A nanobody against a helix-turn-helix protein from Thermoplasmata

The target was an HTH cro/C1-type domain-containing protein from the archaeal group Thermoplasmata, and the sequence used may represent a single domain. Its site lay across several helices and adjoining loops, where nonpolar and charged side chains were interspersed.

Target sequence: MTFKTPCEKIVWNLLPAIRRELAISLINKQKLSQKEVAEKLGISEAAVSRYINGKRGGLGILKNEKVKNQIDKSAKKIINGNEEIVIKETCQVCKLLQTNEILIDIA

Starting nanobody: QVQLVESGGGPVEAGGSLRLSCAASGRTFYIDLMAWFRQAPGKEREFLSVLLWHFGPTSIADSVKGRFTMSRDPAKITVYLQMNGLKPEDTAVYYCAAMRLDEPVDPTDPSAYADWGQGTQVTVSS

Residues were numbered sequentially along each chain, without an antibody numbering scheme. Every structure here was computed, and every binding outcome was inferred from those models rather than measured.

At the start, the binder's CDR1 loop lay against target L15, R19, G42, E83 and I87. CDR2 reached target W12, I87 and C91, while CDR3 ran from target W12 and P16 across to I43, R50 and Y51. Each variant carried two swaps in the binder and was compared with the baseline, the best design up to that point.

1. In the F29->W, P104->S variant, predicted recognition of the target was intact. In CDR1, F29 had rested on target E83 and I87, and the larger tryptophan also reached G42 and V86. In CDR3, serine exchanged the proline's packing on target N13, P16 and R56 for a hydrogen bond to N13, and binder L101 lost touch with target W12. Gains and losses may have cancelled, and the baseline stayed.

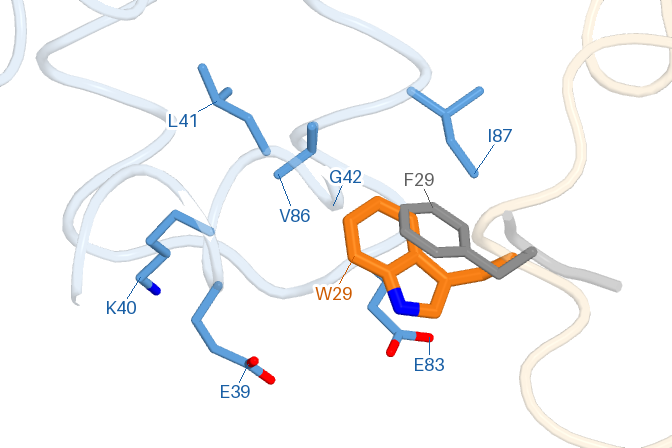
The F29->W swap beside target G42, E83, V86 and I87, with the old side chain gray, the new one orange and target residues blue. Only one of the repeated predictions is pictured each time, with dashes for its possible hydrogen bonds; the discussion ignores those that don't recur across predictions.

2. For the F29->V, P104->M variant, the computed strength of binding shrank. No reliable pose emerged, so the new contacts were unknown. Valine may have been too short to cover target E83 and I87, or methionine may have loosened a loop that proline had stiffened. Neither swap was kept.

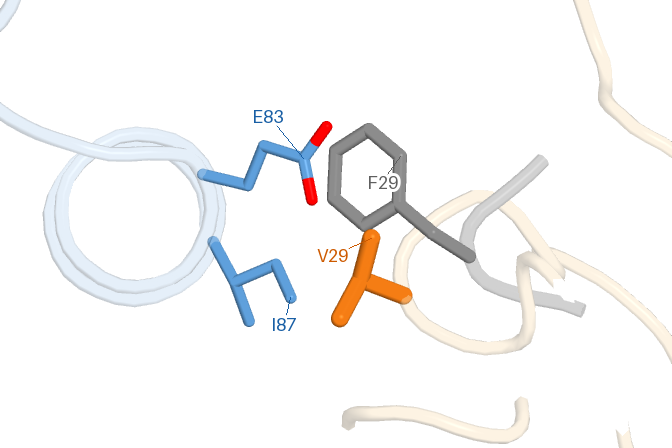
The F29->V swap beside target E83 and I87.

3. Bearing F29->S and E103->I, the binder was predicted to bind less strongly, and it could not be placed with confidence. Serine removed the ring that had lain on target I87, while isoleucine removed the CDR3 charge that had paired with target R50. Taken with the preceding variants, this suggested a need for bulk at 29, although that position was never changed alone.

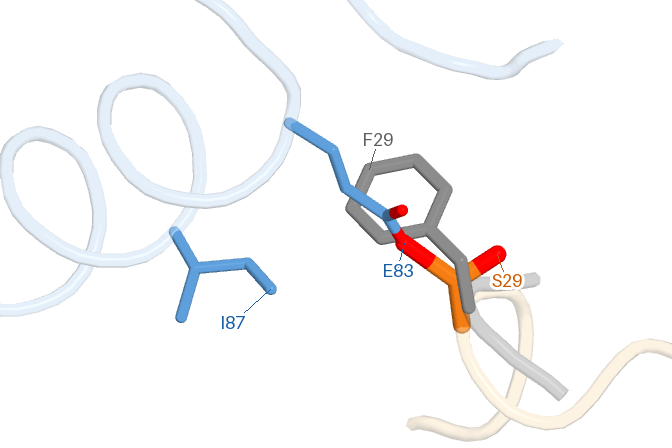
The F29->S swap beside target E83 and I87.

4. For this binder, D32->N with T58->D hindered modelled binding and left the pose uncertain. D32 in CDR1 had packed on target L15 and formed a salt bridge with R19, a pairing that neutral asparagine could not reproduce. T58 in CDR2 had only grazed target E8, which an aspartate might repel. Either change in charge could have been responsible.

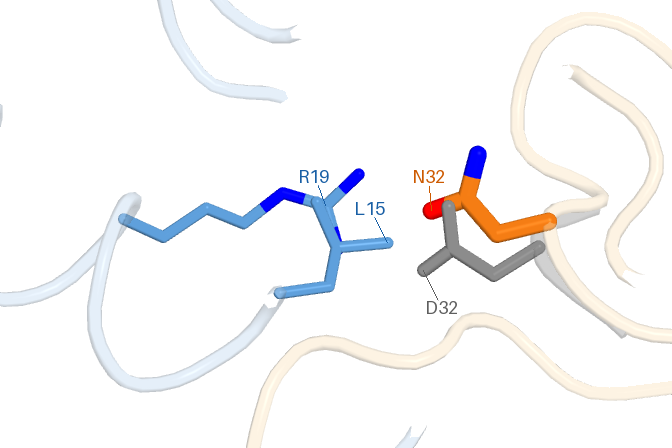
The D32->N swap near target L15 and R19, with the variant laid onto the earlier design's pose.

5. The complex with the binder bearing P57->D and L101->I was predicted to be tighter than the baseline complex. P57 in CDR2 had made no lasting contact, whereas aspartate packed against target T5 and hydrogen-bonded to it. In CDR3, leucine had lain on target W12 and P16. The branched isoleucine lay on V11, L15 and P16, a nonpolar helix face suited to it, and kept the backbone hydrogen bond to R19. Binder F29 also gained contact with target G42. Both swaps entered the baseline, their separate shares unknown.

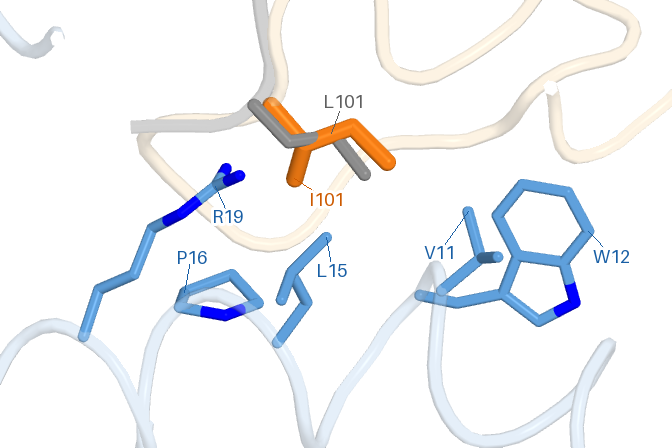
The L101->I swap among target V11, W12, L15, P16 and R19.

6. In the E103->R, P104->I variant, recognition was computed to be about the same. Arginine replaced a salt bridge to target R50 with a nearby like charge, and isoleucine, like the proline in this baseline, only brushed target N13 and P16. Binder D102 gained a backbone hydrogen bond to target R50, which may have compensated. The salt bridge from 103 thus appeared dispensable, but the baseline was unchanged.

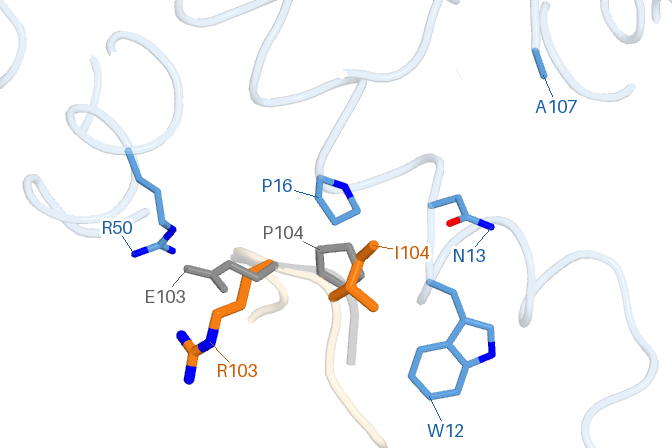
The P104->I and E103->R swaps near target W12, N13, P16 and R50.

7. For the D102->E, P107->L variant, the predicted strength of binding grew. D102 had held target Y51 through a backbone hydrogen bond. Glutamate, longer by one methylene, kept that bond, packed on target I43 and A47, and hydrogen-bonded to both the side chain and backbone of S44. Leucine at 107, also in CDR3, lay on target E8 and V11 where proline had lain on W12, and binder S59 lost contact with target F3. The glutamate's added reach was a plausible but unproven cause, and both swaps were carried forward.

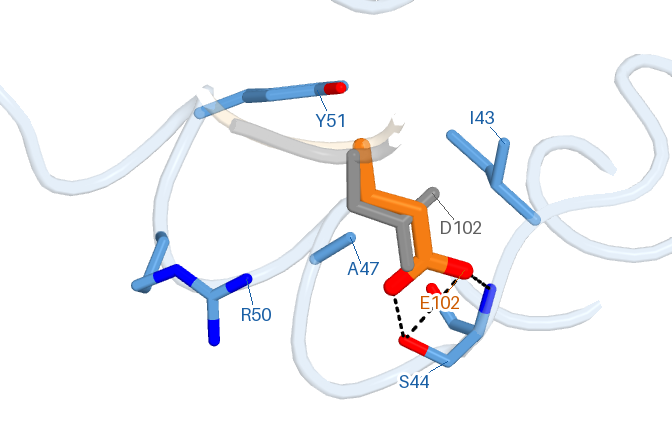
The D102->E swap among target I43, S44, A47, R50 and Y51.

8. Bearing E103->D and P104->W, the binder was expected to bind far less strongly, and no dependable pose was found. E103 had paired with target R50, and P104 now sat against target W12, P16 and I106. Since even a charge reversal at 103 had been tolerated, crowding by the large tryptophan seemed the likelier explanation.

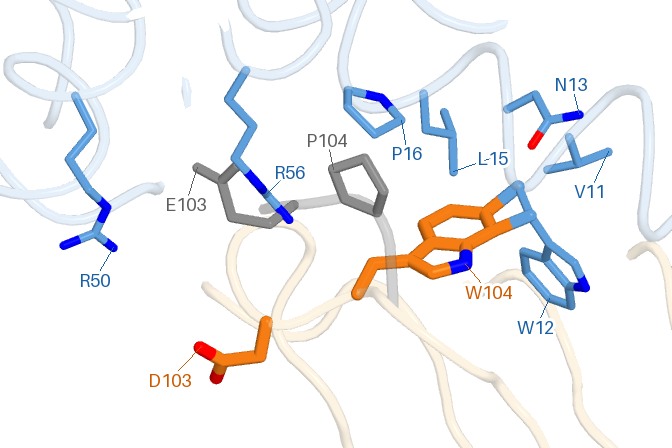
The P104->W and E103->D swaps near target W12, P16, R50 and R56.

9. For this binder, L33->V with H54->V was roughly binding-neutral in the models. Valine at 33 in CDR1 kept the leucine's contact with target V11. Valine at 54 in CDR2 gave up the histidine's packing on target I87 and merely skimmed C91, while binder F55 lost its own contact with C91. These contacts apparently contributed little, and the baseline stood.

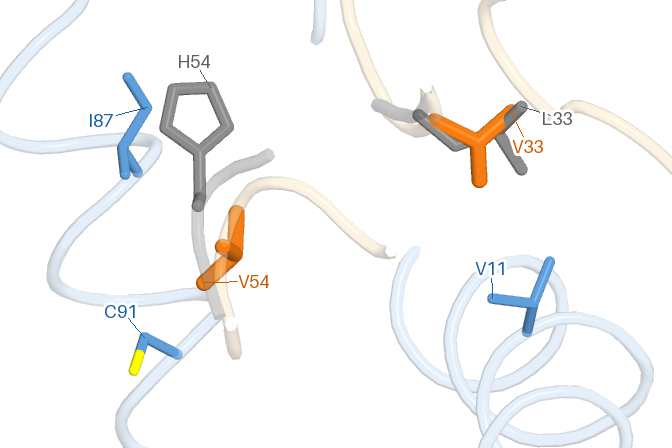
The H54->V and L33->V swaps near target V11, I87 and C91.

10. The complex with the binder bearing R27->Y and E102->K was predicted to be far looser, with no trustworthy pose. Tyrosine removed a CDR1 salt bridge to target E83. Lysine could not accept the hydrogen bonds that glutamate had received from target S44, and it would bring positive charge near R50. Both losses may have counted.

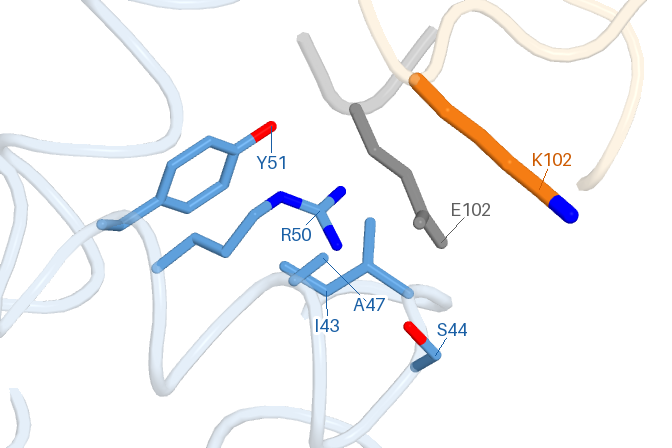
The E102->K swap among target I43, S44, A47, R50 and Y51.

11. In the S59->G, L107->P variant, modelled recognition of the target was better. S59 in CDR2 had packed on target C7, while glycine made only faint contact with T2 and F3. The restored proline lay on target W12 again, in place of leucine's contacts with E8 and V11. The contacts did not clearly explain the gain, though losing a side chain may have let the binder settle against the target's N-terminus. This variant became the baseline.

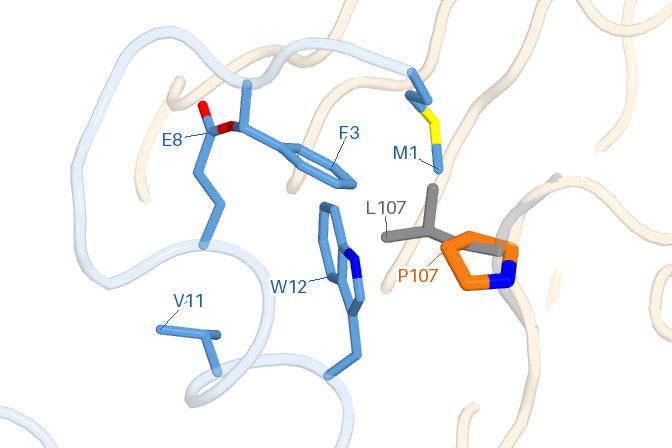
The L107->P swap near target F3, E8, V11 and W12.

12. For the I101->T, E102->F variant, the computed strength of binding shrank sharply, and the pose was unresolved. Threonine put a hydroxyl where isoleucine had covered target L15 and P16. Phenylalanine could supply neither the glutamate's hydrogen bonds to target S44 nor the salt bridge it made with R50 in this baseline. Two neighboring anchors had probably been disturbed at once.

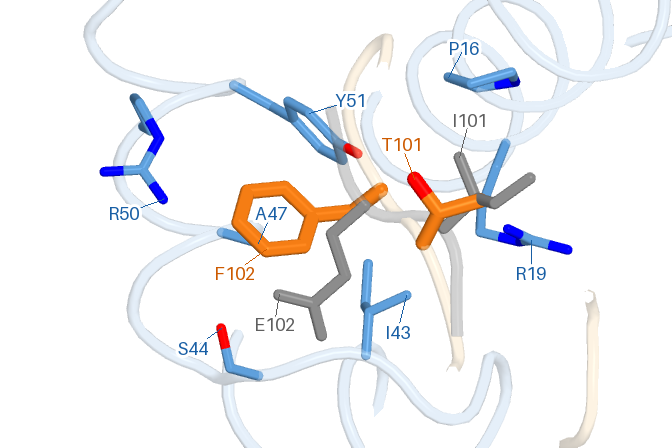
The E102->F and I101->T swaps near target P16, R19, S44, R50 and Y51.

13. Bearing L52->G and H54->N in CDR2, the binder was predicted to bind with essentially unchanged strength. Glycine gave up most of the leucine's contact with target V11, and asparagine lay on I87 as histidine had. Binder F55 gained target V11 and L15, and binder I101 gained W12, so neighbors seemed to make up for the missing leucine. The swaps were not adopted.

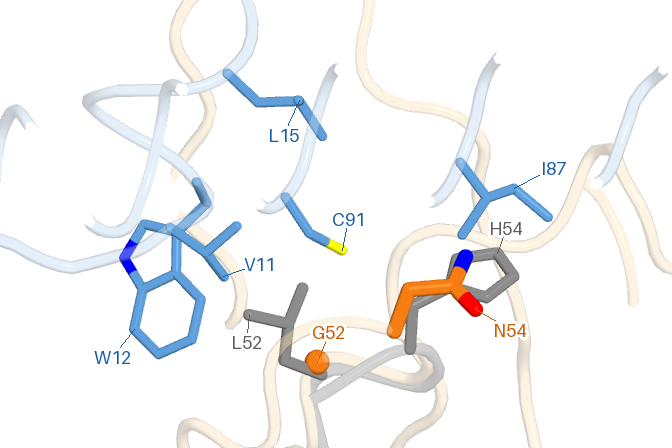
The L52->G and H54->N swaps near target V11, L15, I87 and C91.

14. For this binder, I101->S with T108->N greatly hindered predicted binding. Serine kept the backbone hydrogen bond to target R19 but lost the packing on L15 and P16. Asparagine at 108 in CDR3 lost the threonine's contact with target M1. Elsewhere, binder E103 stopped packing on target R50, while binder R100 gained packing on G42. The result suggested that the backbone bond at 101 was not enough without a nonpolar side chain, though 108 may have shared in the loss.

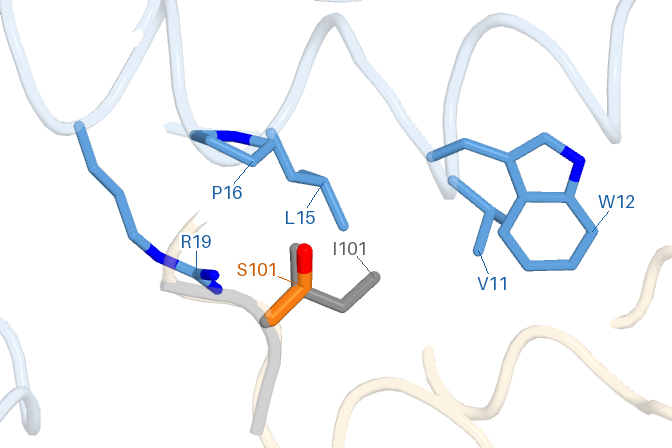
The I101->S swap among target V11, W12, L15, P16 and R19.

15. The complex with the binder bearing D57->R and E102->F was expected to be far looser than the baseline complex, and its geometry was uncertain. D57 by now only grazed target T5, whereas E102 engaged I43, S44, A47, R50 and Y51. Phenylalanine at 102 had thus accompanied a large loss with two different partner swaps, which pointed to the missing carboxylate without clearing R57.

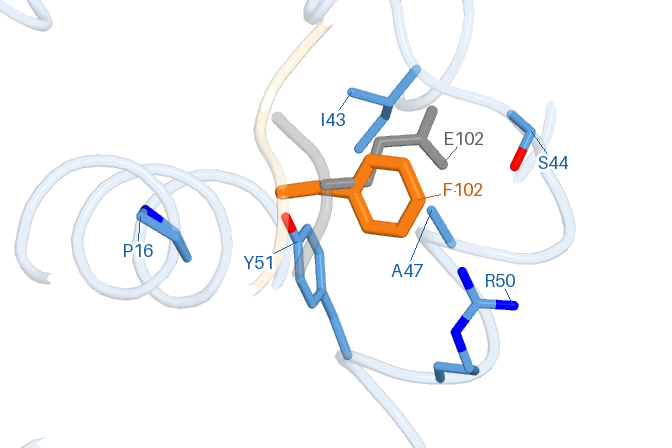
The E102->F swap among target I43, S44, A47, R50 and Y51.

16. In the F55->S, R100->H variant, computed recognition was far poorer. F55 had covered target C91 and C94, and serine found no lasting partner. R100 in CDR3, despite the like charge, had packed on target R19 while hydrogen-bonding to the backbone of L41 and G42. The shorter histidine retained only the bond to G42, and binder R27 lost its salt bridge to target E83. Both the ring and the arginine's reach may have mattered.

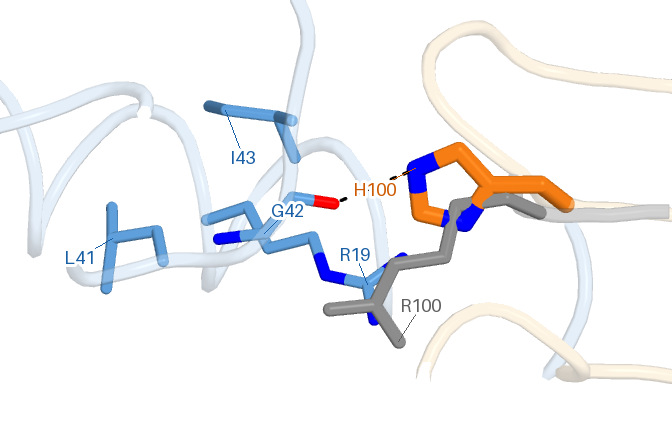
The R100->H swap beside target R19, L41, G42 and I43.

17. For the Y30->L, P107->I variant, the predicted strength of binding persisted. Leucine in CDR1 lay on target G42 as tyrosine had. Isoleucine packed on target F3 and V11 instead of W12, and binder E103 lost its packing on target R50. Both positions appeared to accept more than one nonpolar shape, and the baseline was retained.

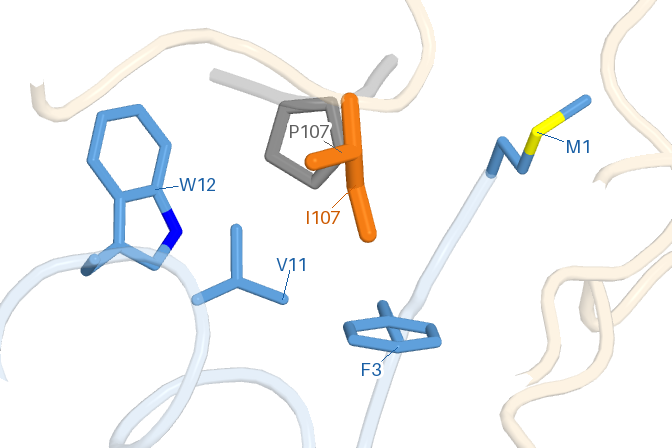
The P107->I swap near target M1, F3, V11 and W12.

18. Bearing D32->F and L33->M, the binder was predicted to bind far less strongly and had no credible pose. L33 had made no stable contact in this baseline, whereas D32 lay on target L15 and paired with R19. As with the earlier asparagine, loss of that charge was a likely cause, perhaps compounded here by added bulk.

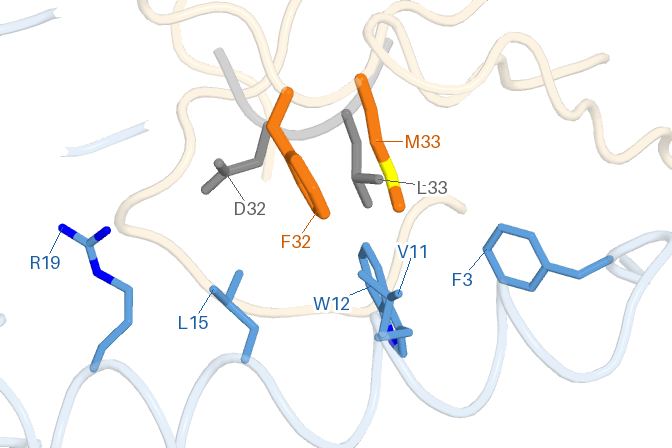
The D32->F and L33->M swaps near target W12, L15 and R19.

The best design overall was variant 11, which differed from the start by P57->D, S59->G, L101->I and D102->E. Its predicted binding was far better than that of the starting nanobody, and its interface was modelled with moderate confidence.

Final nanobody: QVQLVESGGGPVEAGGSLRLSCAASGRTFYIDLMAWFRQAPGKEREFLSVLLWHFGDTGIADSVKGRFTMSRDPAKITVYLQMNGLKPEDTAVYYCAAMRIEEPVDPTDPSAYADWGQGTQVTVSS

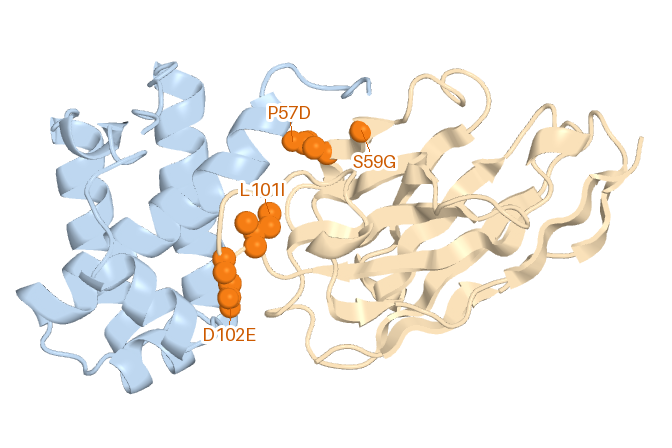
The whole final complex, with the target pale blue, the binder pale orange and side chains that differ from the start as orange spheres.

With the caution that swaps always came in pairs, the predictions favored an interface centered on CDR3. Binder position 100 suited an arginine reaching the backbone of target L41 and G42, position 101 a nonpolar side chain such as isoleucine on L15 and P16, and position 102 a glutamate engaging S44 and R50. Around this center, they favored aspartate at binder 32 against target R19, an aromatic ring at 29 over I87 and, less certainly, arginine at 27 by E83 and phenylalanine at 55 on C91 and C94. Glycine at binder 59 and proline at 107 accompanied a pose in which binder T58 and framework I60 formed backbone hydrogen bonds with target K4 and T2.

Binder positions 30, 33, 52, 54, 103 and 107 each tolerated some change. The predictions argued against small polar residues at 101, lysine or phenylalanine at 102, loss of the charge at 32, small side chains at 29, tryptophan or methionine at 104, and shortening 55 and 100 together.